# Fitting a minibinder to a Sel1 repeat protein

The surface this binder covers is mostly helical. It takes in a hydrophobic patch near the target's N-terminus, a stretch where leucines sit among charged side chains, and an aromatic patch involving the C-terminal helix. The target is a Sel1 repeat family protein from Jiella, possibly a single domain of it.

Target sequence: MDIQGFLASVENGGAYVEADLLVDLGMRAALGRDGGVDLVSAHMYFNLADRKGAAGAAVYRQDVAQQMTRAEIVQALKAARHWLSLH

Starting minibinder, 93 residues: MSPLGHLKAARDLALEKTAEKAKESNTPDPEAPAKAIVNMLSYAKDFVKLEREIKKEEGEKFDKKEVEDILFEVFKKSSLSDEMIEIFLKSIL

Folding the sequences together gives this model.
């Protein structure tokens, strides 16, 4: 693959890798890696990943939501909205 | 975690994934290196985008040279020559 082929593939694949990052961040937050379980962040990351088209992200979001209070879900939705306002 | 904290977490993971894909490009499977390089470049592009957003949120200027130096050192872990690395960095920055 030549240089232009690589660059064209990068242009076509960018949304996929961003969604992959968000799913990974969500899983790390939900499993408590590097700082304990953070379901608010997990819900936010899975919500954003779902919006970016990551298969299964909506299910992950629903799974963590079952373990969250209403206030925590509101907090996660605000965090997702804020993230979207930065982009 | 704060909104800025989330951006920094995402930026750090994007760089980690860039390094992971750079190392994967050295596989003996002749079809896998091209895929790994495409993924490396894609994660690097995300890293740059997130760093720009972080600097904007902090009210600081984006340091293109610092980012270029960071990515050059990560791309050196790949199968790419220094010349190819410079070409790709010019394209994504």
């Amino acid at each position: 693959m030549d240089i232009q082929g690589f660059l064209a593939s990068v242009e076509n694949g960018g949304a996929y890798v961003e969604a992959d990052l968000l799913v990974d961040l969500g899983m790390r937050a939900a499993l408590g890696r590097d700082g304990g379980v953070d379901l608010v962040s997990a819900h936010m990351y899975f919500n954003l990943a779902d919006r970016k088209g990551a298969a299964g992200a909506a299910v992950y979001r629903q799974d963590v939501a079952q373990q969250m209070t209403r206030a925590e879900i509101v907090q996660a939705l605000k965090a997702a909205r804020h993230w979207l306002s930065l982009h | 975690m704060s909104p800025l904290g989330h951006l920094k977490a995402a930026r750090d993971l994007a760089l980690e994934k860039t390094a992971e894909k750079a190392k994967e490009s050295n596989t003996p499977d002749p079809e896998a290196p091209a895929k790994a390089i495409v993924n490396m470049l894609s994660y690097a592009k995300d890293f740059v985008k997130l760093e720009r957003e972080i600097k904007k949120e902090e009210g600081e200027k984006f340091d293109k040279k610092e980012v270029e130096d960071i990515l050059f050192e990560v791309f050196k872990k790949s199968s790419l020559s220094d010349e190819m690395i410079e070409i790709f960095l010019k394209s994504i920055l």

All structures and effects on binding here are computed predictions, not measurements. Each variant is made from the best design so far, called the template, and compared with it.

## Phe88→Leu

Problem: Phe88, in binder helix 4, rests against target Ile3, Phe6 and Leu7. Is predicted binding enhanced by Phe88→Leu?

Solution: No, it is greatly diminished. The variant cannot be placed reliably on the target. Leucine may be too small to cover this hydrophobic patch as the ring does.

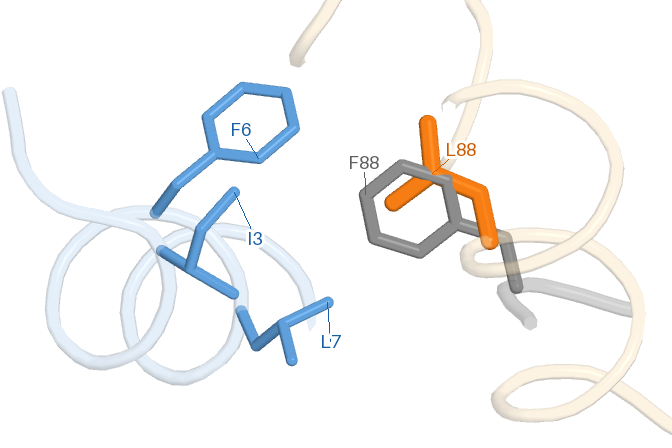
Phe88→Leu beside target Ile3, Phe6 and Leu7, with the old side chain gray, the new one orange and target residues blue. Throughout, dashed lines are the polar contacts of just the one model drawn; the discussion ignores those that don't recur across predictions.

## Ile87→Met

Problem: Ile87, also in binder helix 4, contacts target Ile3. If the Ile87→Met variant were built, would it be expected to beat the template?

Solution: Probably not; it would fall short. Its position on the target is uncertain. Flexible methionine perhaps supports this contact less well than branched isoleucine.

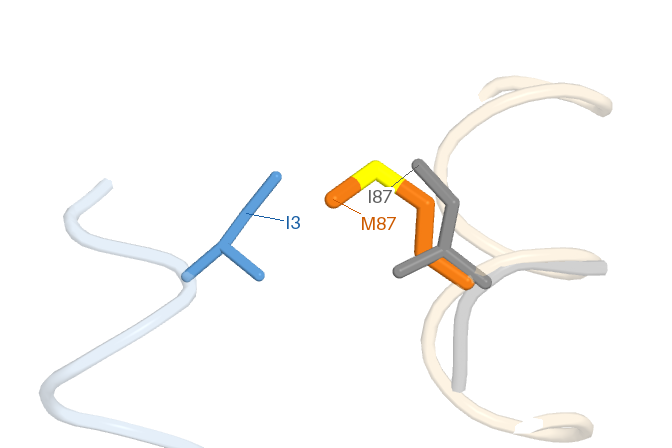
Ile87→Met beside target Ile3.

## His6→Phe

Problem: His6, in binder helix 1, nestles among target Ser41, Met44, Tyr45 and Trp83 and hydrogen-bonds to Tyr45. In what direction, if any, does His6→Phe move predicted binding?

Solution: Sharply downward, and no dependable bound arrangement emerges. Phenylalanine is aromatic but lacks histidine's ring nitrogens, which suggests that this site needs a polar partner.

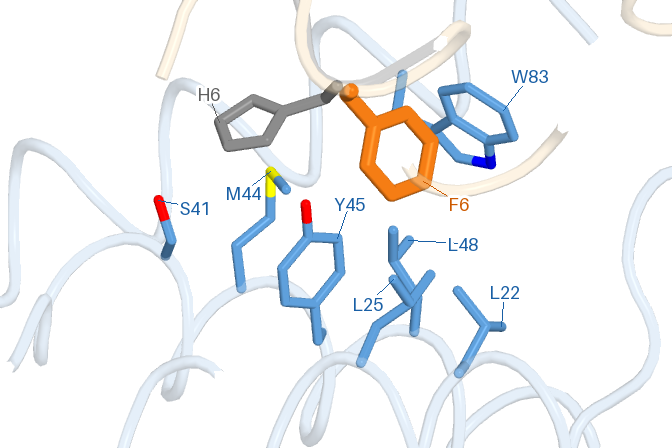
His6→Phe with nearby target residues, including Ser41, Met44, Tyr45 and Trp83.

## Pro3→Met

Problem: Pro3, early in binder helix 1, touches target His82. What is the expected affinity change for Pro3→Met?

Solution: A large increase, and this variant becomes the template. Met3 keeps target His82 and also reaches Ala79, Trp83 and Leu86. Its long nonpolar side chain probably buries surface that proline cannot reach.

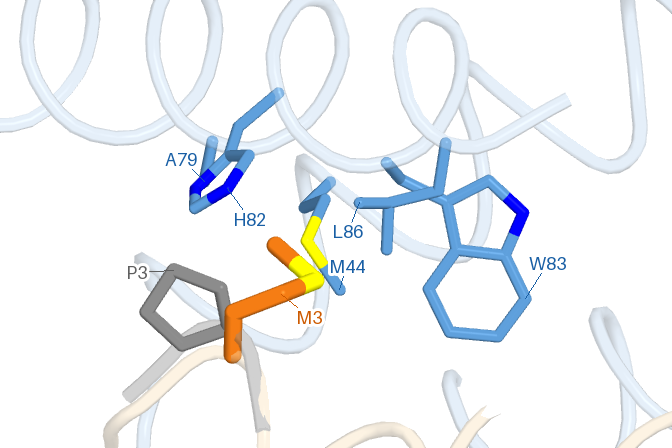
Pro3→Met beside target Met44, Ala79, His82, Trp83 and Leu86.

## Leu13→Ile

Problem: Leu13, in binder helix 1, lies against target Leu21, Asp24 and Leu25. Does Leu13→Ile enhance modelled binding?

Solution: No, it diminishes it greatly. Ile13 keeps target Leu21 and Leu25 but trades Asp24 for Arg28, while binder Lys17 settles against Asp24. Branching next to the backbone likely suits this helical position less well.

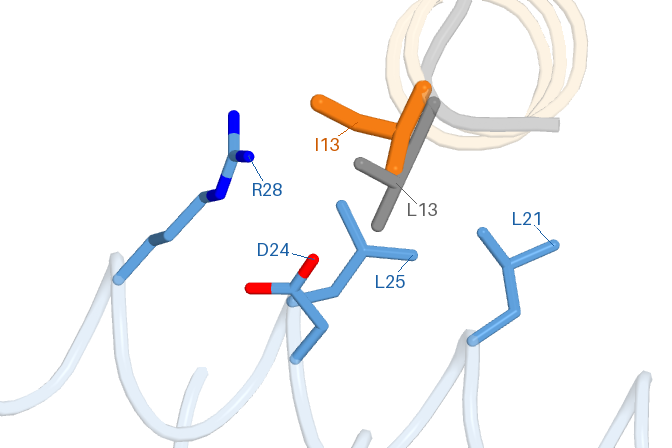
Leu13→Ile beside target Leu21, Asp24, Leu25 and Arg28.

## Leu41→His

Problem: Leu41, in binder helix 2, meets target Val10. Would a Leu41→His variant be predicted to outbind the template?

Solution: Probably not; they would be about even, so the template stays. His41 still meets target Val10, suggesting some tolerance here. Binder Val38 loses target Ser9, and binder Lys45 loses its salt bridge to target Glu11, at no evident cost.

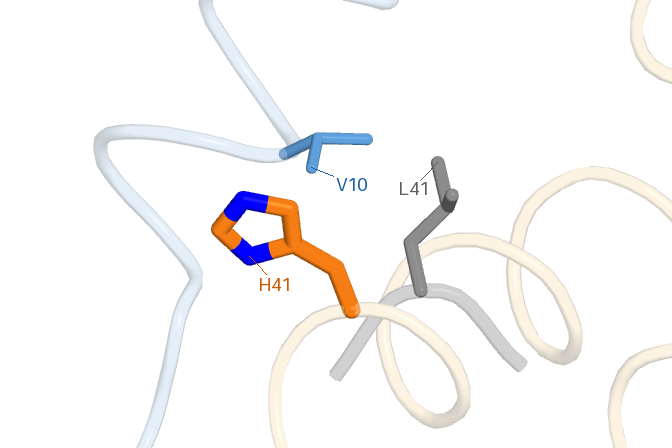
Leu41→His beside target Val10.

## Glu57→Trp

Problem: Glu57, in binder helix 2, only grazes target Leu86. Which way, if any, does Glu57→Trp shift computed binding?

Solution: Far downward. The complex is too uncertain for contacts to explain why. The bulky ring might crowd the interface edge or disturb the binder itself.

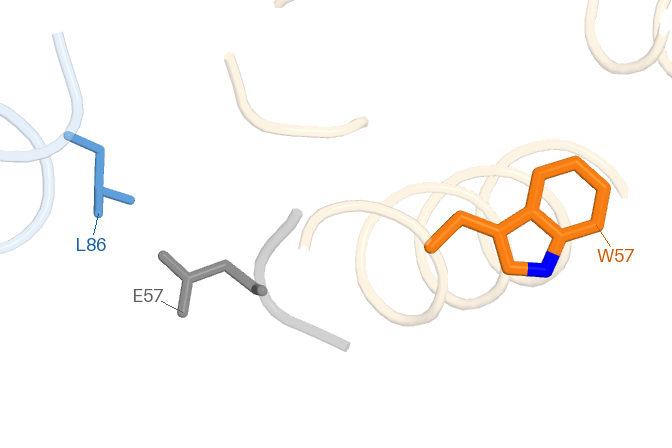
Glu57→Trp near target Leu86, with the variant overlaid on the template's pose.

## Glu68→Ile

Problem: Glu68, in binder helix 3, makes no lasting contact with the target. What affinity change is expected from Glu68→Ile?

Solution: None to speak of, and the mutation is not kept. Ile68 also stays clear of the target, which probably explains the tolerance. The bridge from binder Lys45 to target Glu11 again disappears without apparent penalty.

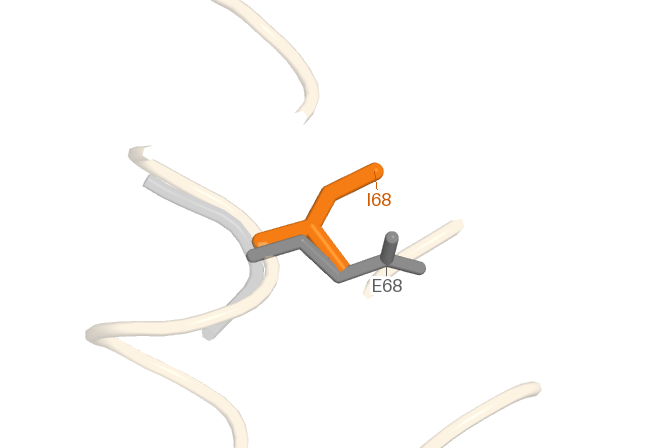
Glu68→Ile, with no target residue close enough to draw.

## Ile37→Leu, Val38→Ile and Met84→Glu

Problem: In binder helix 2, Ile37 touches target Phe6, and Val38 touches target Phe6, Ser9 and Val10. Met84, in helix 4, meets target Ile3. Is predicted binding enhanced by combining Ile37→Leu, Val38→Ile and Met84→Glu?

Solution: No, it is essentially unaltered, and the template stays. Leu37 and Glu84 keep the same partners, while Ile38 loses target Val10. Binder Leu80 and Phe88 gain contact with target Met1 and Ile3, respectively. The mutations may each be neutral, or may offset one another.

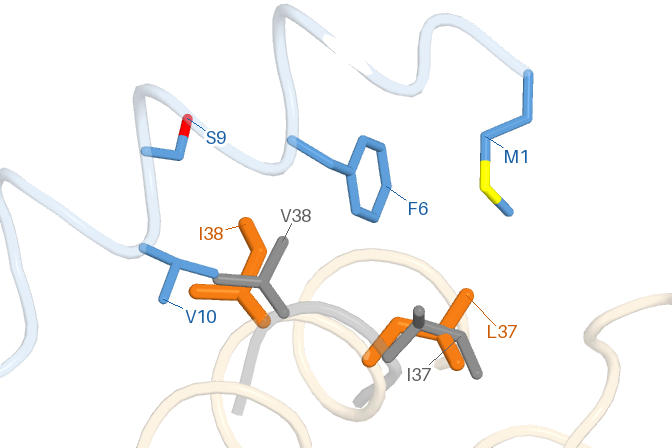
Val38→Ile and Ile37→Leu beside target Met1, Phe6, Ser9 and Val10.

## His6→Tyr

Problem: Binder His6 sits against target Ser41, Met44, Tyr45 and Trp83, with a hydrogen bond to Tyr45. If built, would the His6→Tyr variant be expected to beat the template?

Solution: Probably not; it would fall short. Tyr6 keeps those neighbours and adds target Ala79, but bonds to Tyr45 through its own backbone. Binder Tyr43 and Lys45 lose their polar links to target Asp20 and Glu11. Together with the phenylalanine result, this suggests that histidine's compact polar ring fits better than a larger one.

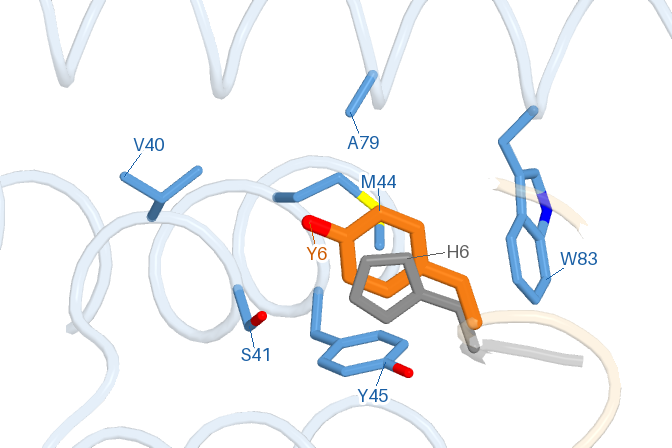
His6→Tyr beside target Val40, Ser41, Met44, Tyr45, Ala79 and Trp83.

## Met3→Val

Problem: Binder Met3 spans target Ala79, His82, Trp83 and Leu86. In what direction, if any, does Met3→Val move modelled binding?

Solution: Downward. Val3 reaches only target His82 and Leu86. Binder Leu7 loses target Leu86, although binder Asp46 gains a hydrogen bond to the backbone of target Glu18. Like proline, valine seems too short to fill the site.

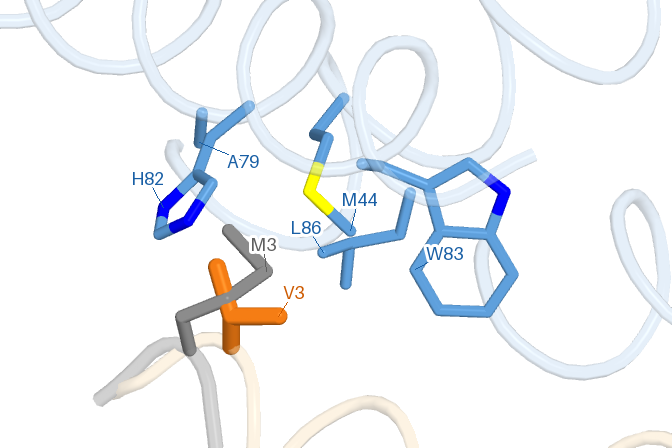
Met3→Val beside target Met44, Ala79, His82, Trp83 and Leu86.

## Met1→Gln

Problem: The binder's own Met1, in the loop before helix 1, brushes target Asp38 and Ser41. What is the expected affinity change for Met1→Gln?

Solution: A large decrease. Gln1 brushes the same residues just as lightly, so the contacts do not explain the loss.

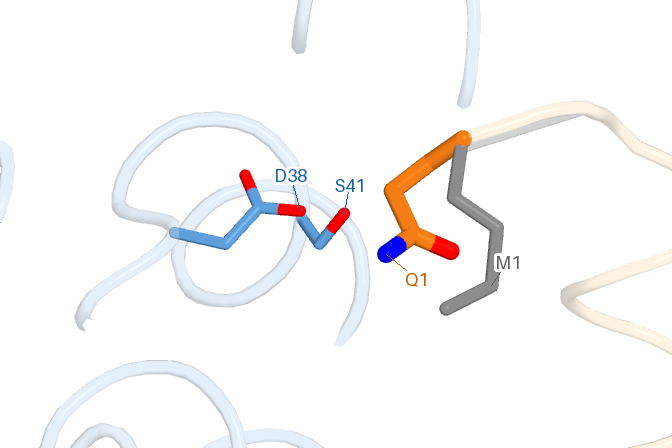
Binder Met1→Gln beside target Asp38 and Ser41.

## Ile37→Leu, Asp46→Leu and Met84→Glu

Problem: Asp46, in binder helix 2, touches target Leu21 and lies near the similarly negative target Glu18. Binder Ile37 and Met84 contact target Phe6 and Ile3, respectively. Do Ile37→Leu, Asp46→Leu and Met84→Glu together enhance predicted binding?

Solution: Yes, greatly, and all three pass into the template. Leu46 lies against target Glu18 and Leu21, Leu37 keeps target Phe6, and Glu84 shifts to target Met1. Binder Phe88 gains target Ile3, while binder Tyr43 loses its hydrogen bond to target Asp20.

Replacing charge repulsion with nonpolar contact at position 46 is a plausible cause. The other two mutations bring no gain when combined with Val38→Ile, but no variant tests Asp46→Leu alone.

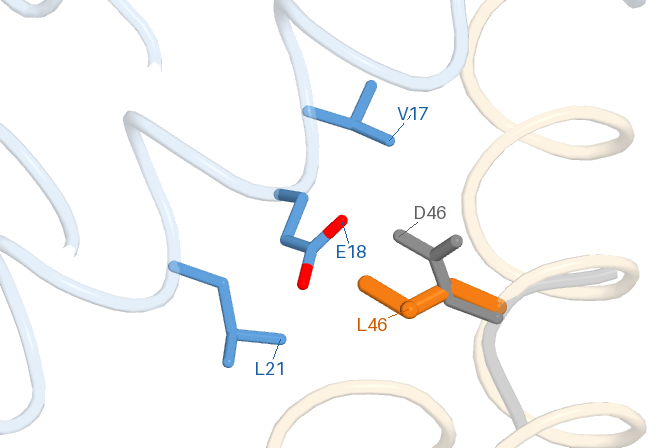
Asp46→Leu beside target Val17, Glu18 and Leu21.

## Leu37→Asp, Tyr43→Phe and Leu46→Arg

Problem: Along binder helix 2, Leu37 meets target Phe6, Tyr43 covers target Val17 and Leu21, and Leu46 touches target Glu18 and Leu21. Would a variant with Leu37→Asp, Tyr43→Phe and Leu46→Arg be predicted to beat the template?

Solution: Probably not; it would trail behind. Asp37 scarcely reaches target Phe6, while Phe43 and Arg46 keep their neighbours and Arg46 adds a salt bridge to target Glu18. Binder Lys17 gains a bridge to target Asp20, and binder Ser42 a hydrogen bond to target Val10's backbone. However, binder Lys49, Leu50 and Ile87 lose target Glu18, Trp83 and Ile3, respectively. Lost hydrophobic packing may outweigh the new polar links, though no single mutation can be blamed.

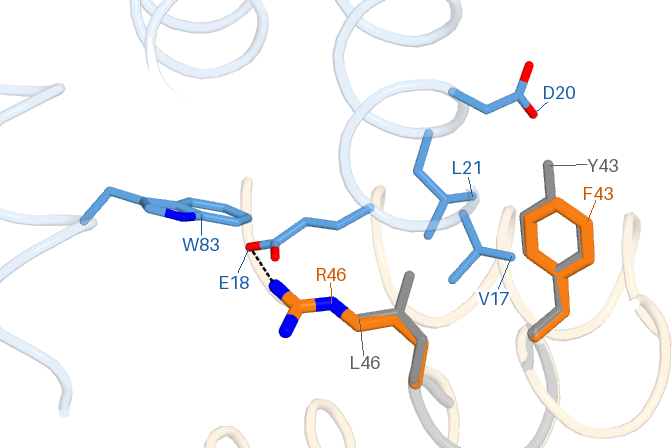
Leu46→Arg and Tyr43→Phe beside target Val17, Glu18, Asp20, Leu21 and Trp83.

## Glu16→Tyr, Ser42→Thr and Tyr43→Asn

Problem: Glu16, in binder helix 1, forms a salt bridge with target Arg28. In helix 2, Ser42 touches target Val17, and Tyr43 covers target Val17 and Leu21. Which way, if any, do Glu16→Tyr, Ser42→Thr and Tyr43→Asn move computed binding?

Solution: Downward. Tyr16 finds no stable partner and Asn43 only skims target Val17 and Leu21, though Thr42 adds target Gly14. Binder Leu41 gains target Phe6 as binder Ala34 loses it. The missing bridge, the missing ring at position 43, or both could be responsible.

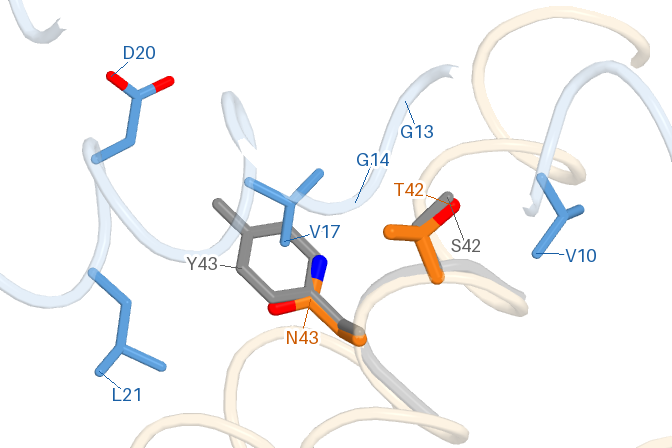
Ser42→Thr and Tyr43→Asn with nearby target residues, including Gly14, Val17 and Leu21.

## Ala10→Tyr, Lys45→Arg and Leu80→Phe

Problem: Ala10, in binder helix 1, lightly touches target Leu21, Leu25 and Trp83. Lys45, in helix 2, contacts target Val10 and bridges to Glu11. Leu80, in a binder loop, grazes target Met1. What affinity change is expected from Ala10→Tyr, Lys45→Arg and Leu80→Phe?

Solution: A large decrease. Tyr10 presses against target Leu21, Leu22, Leu25 and Trp83 and hydrogen-bonds to target Glu18's backbone. Arg45 keeps the bridge but loses Val10, and Phe80 has no consistent target contact. Binder Lys17 gains target Leu21, while binder Ala34, Val38 and Leu50 lose target Phe6, Ser9 and Trp83, respectively. The tyrosine may wedge helix 2 away from the target, but its effect is not isolated.

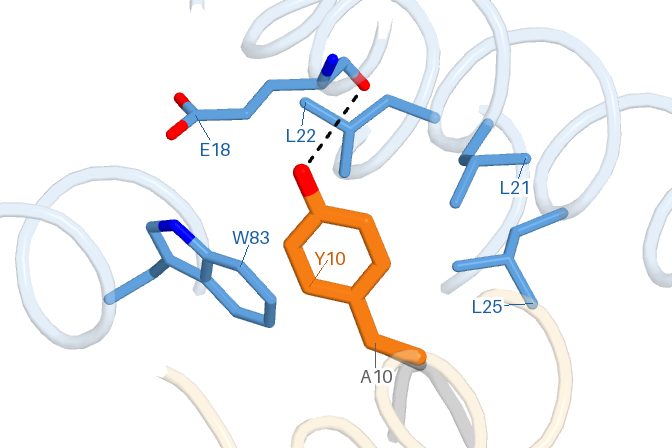
Ala10→Tyr beside target Glu18, Leu21, Leu22, Leu25 and Trp83.

## The resulting design

The best design carries Pro3→Met, Ile37→Leu, Asp46→Leu and Met84→Glu. It is predicted to bind far better than the starting design, and its interface is modelled with confidence.

Final sequence: MSMLGHLKAARDLALEKTAEKAKESNTPDPEAPAKALVNMLSYAKLFVKLEREIKKEEGEKFDKKEVEDILFEVFKKSSLSDEEIEIFLKSIL

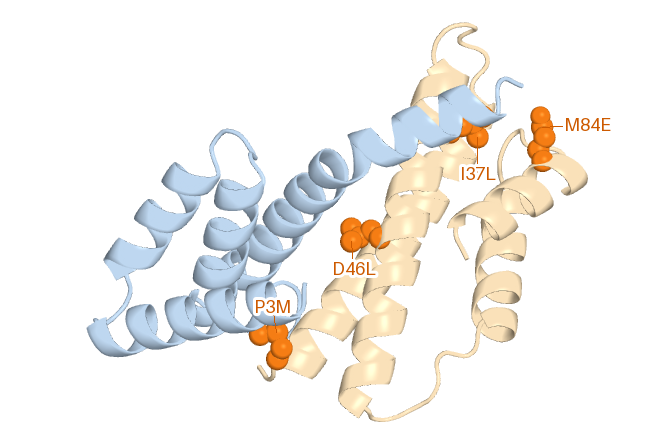
The whole final complex, with the target pale blue, the binder pale orange and side chains that differ from the start as orange spheres.

## What this target wants from a binder

On binder helix 1, the predictions favor a long nonpolar side chain at position 3, where methionine spans target Ala79, His82, Trp83 and Leu86. They also favor histidine at 6, hydrogen-bonded to target Tyr45, and leucine at 13 against target Leu21 and Leu25. On helix 4, they favor Ile87 and aromatic Phe88 over the hydrophobic patch around target Ile3.

Evidence from combined mutations is less direct. It points to leucine at binder position 46 beside target Glu18 and Leu21, a hydrophobic residue at 37, a ring at 43, and possibly an acid at 16 facing target Arg28. Binder positions 41 and 68 tolerate the mutations tried, and the salt bridge to target Glu11 appears dispensable.

The predictions disfavor short side chains at binder position 3, larger rings at 6, isoleucine at 13, methionine at 87 and leucine at 88, and probably an acid at 46 or bulk at 10. Light contact does not make a position free to change, since glutamine at 1 and tryptophan at 57 both sharply reduce predicted binding.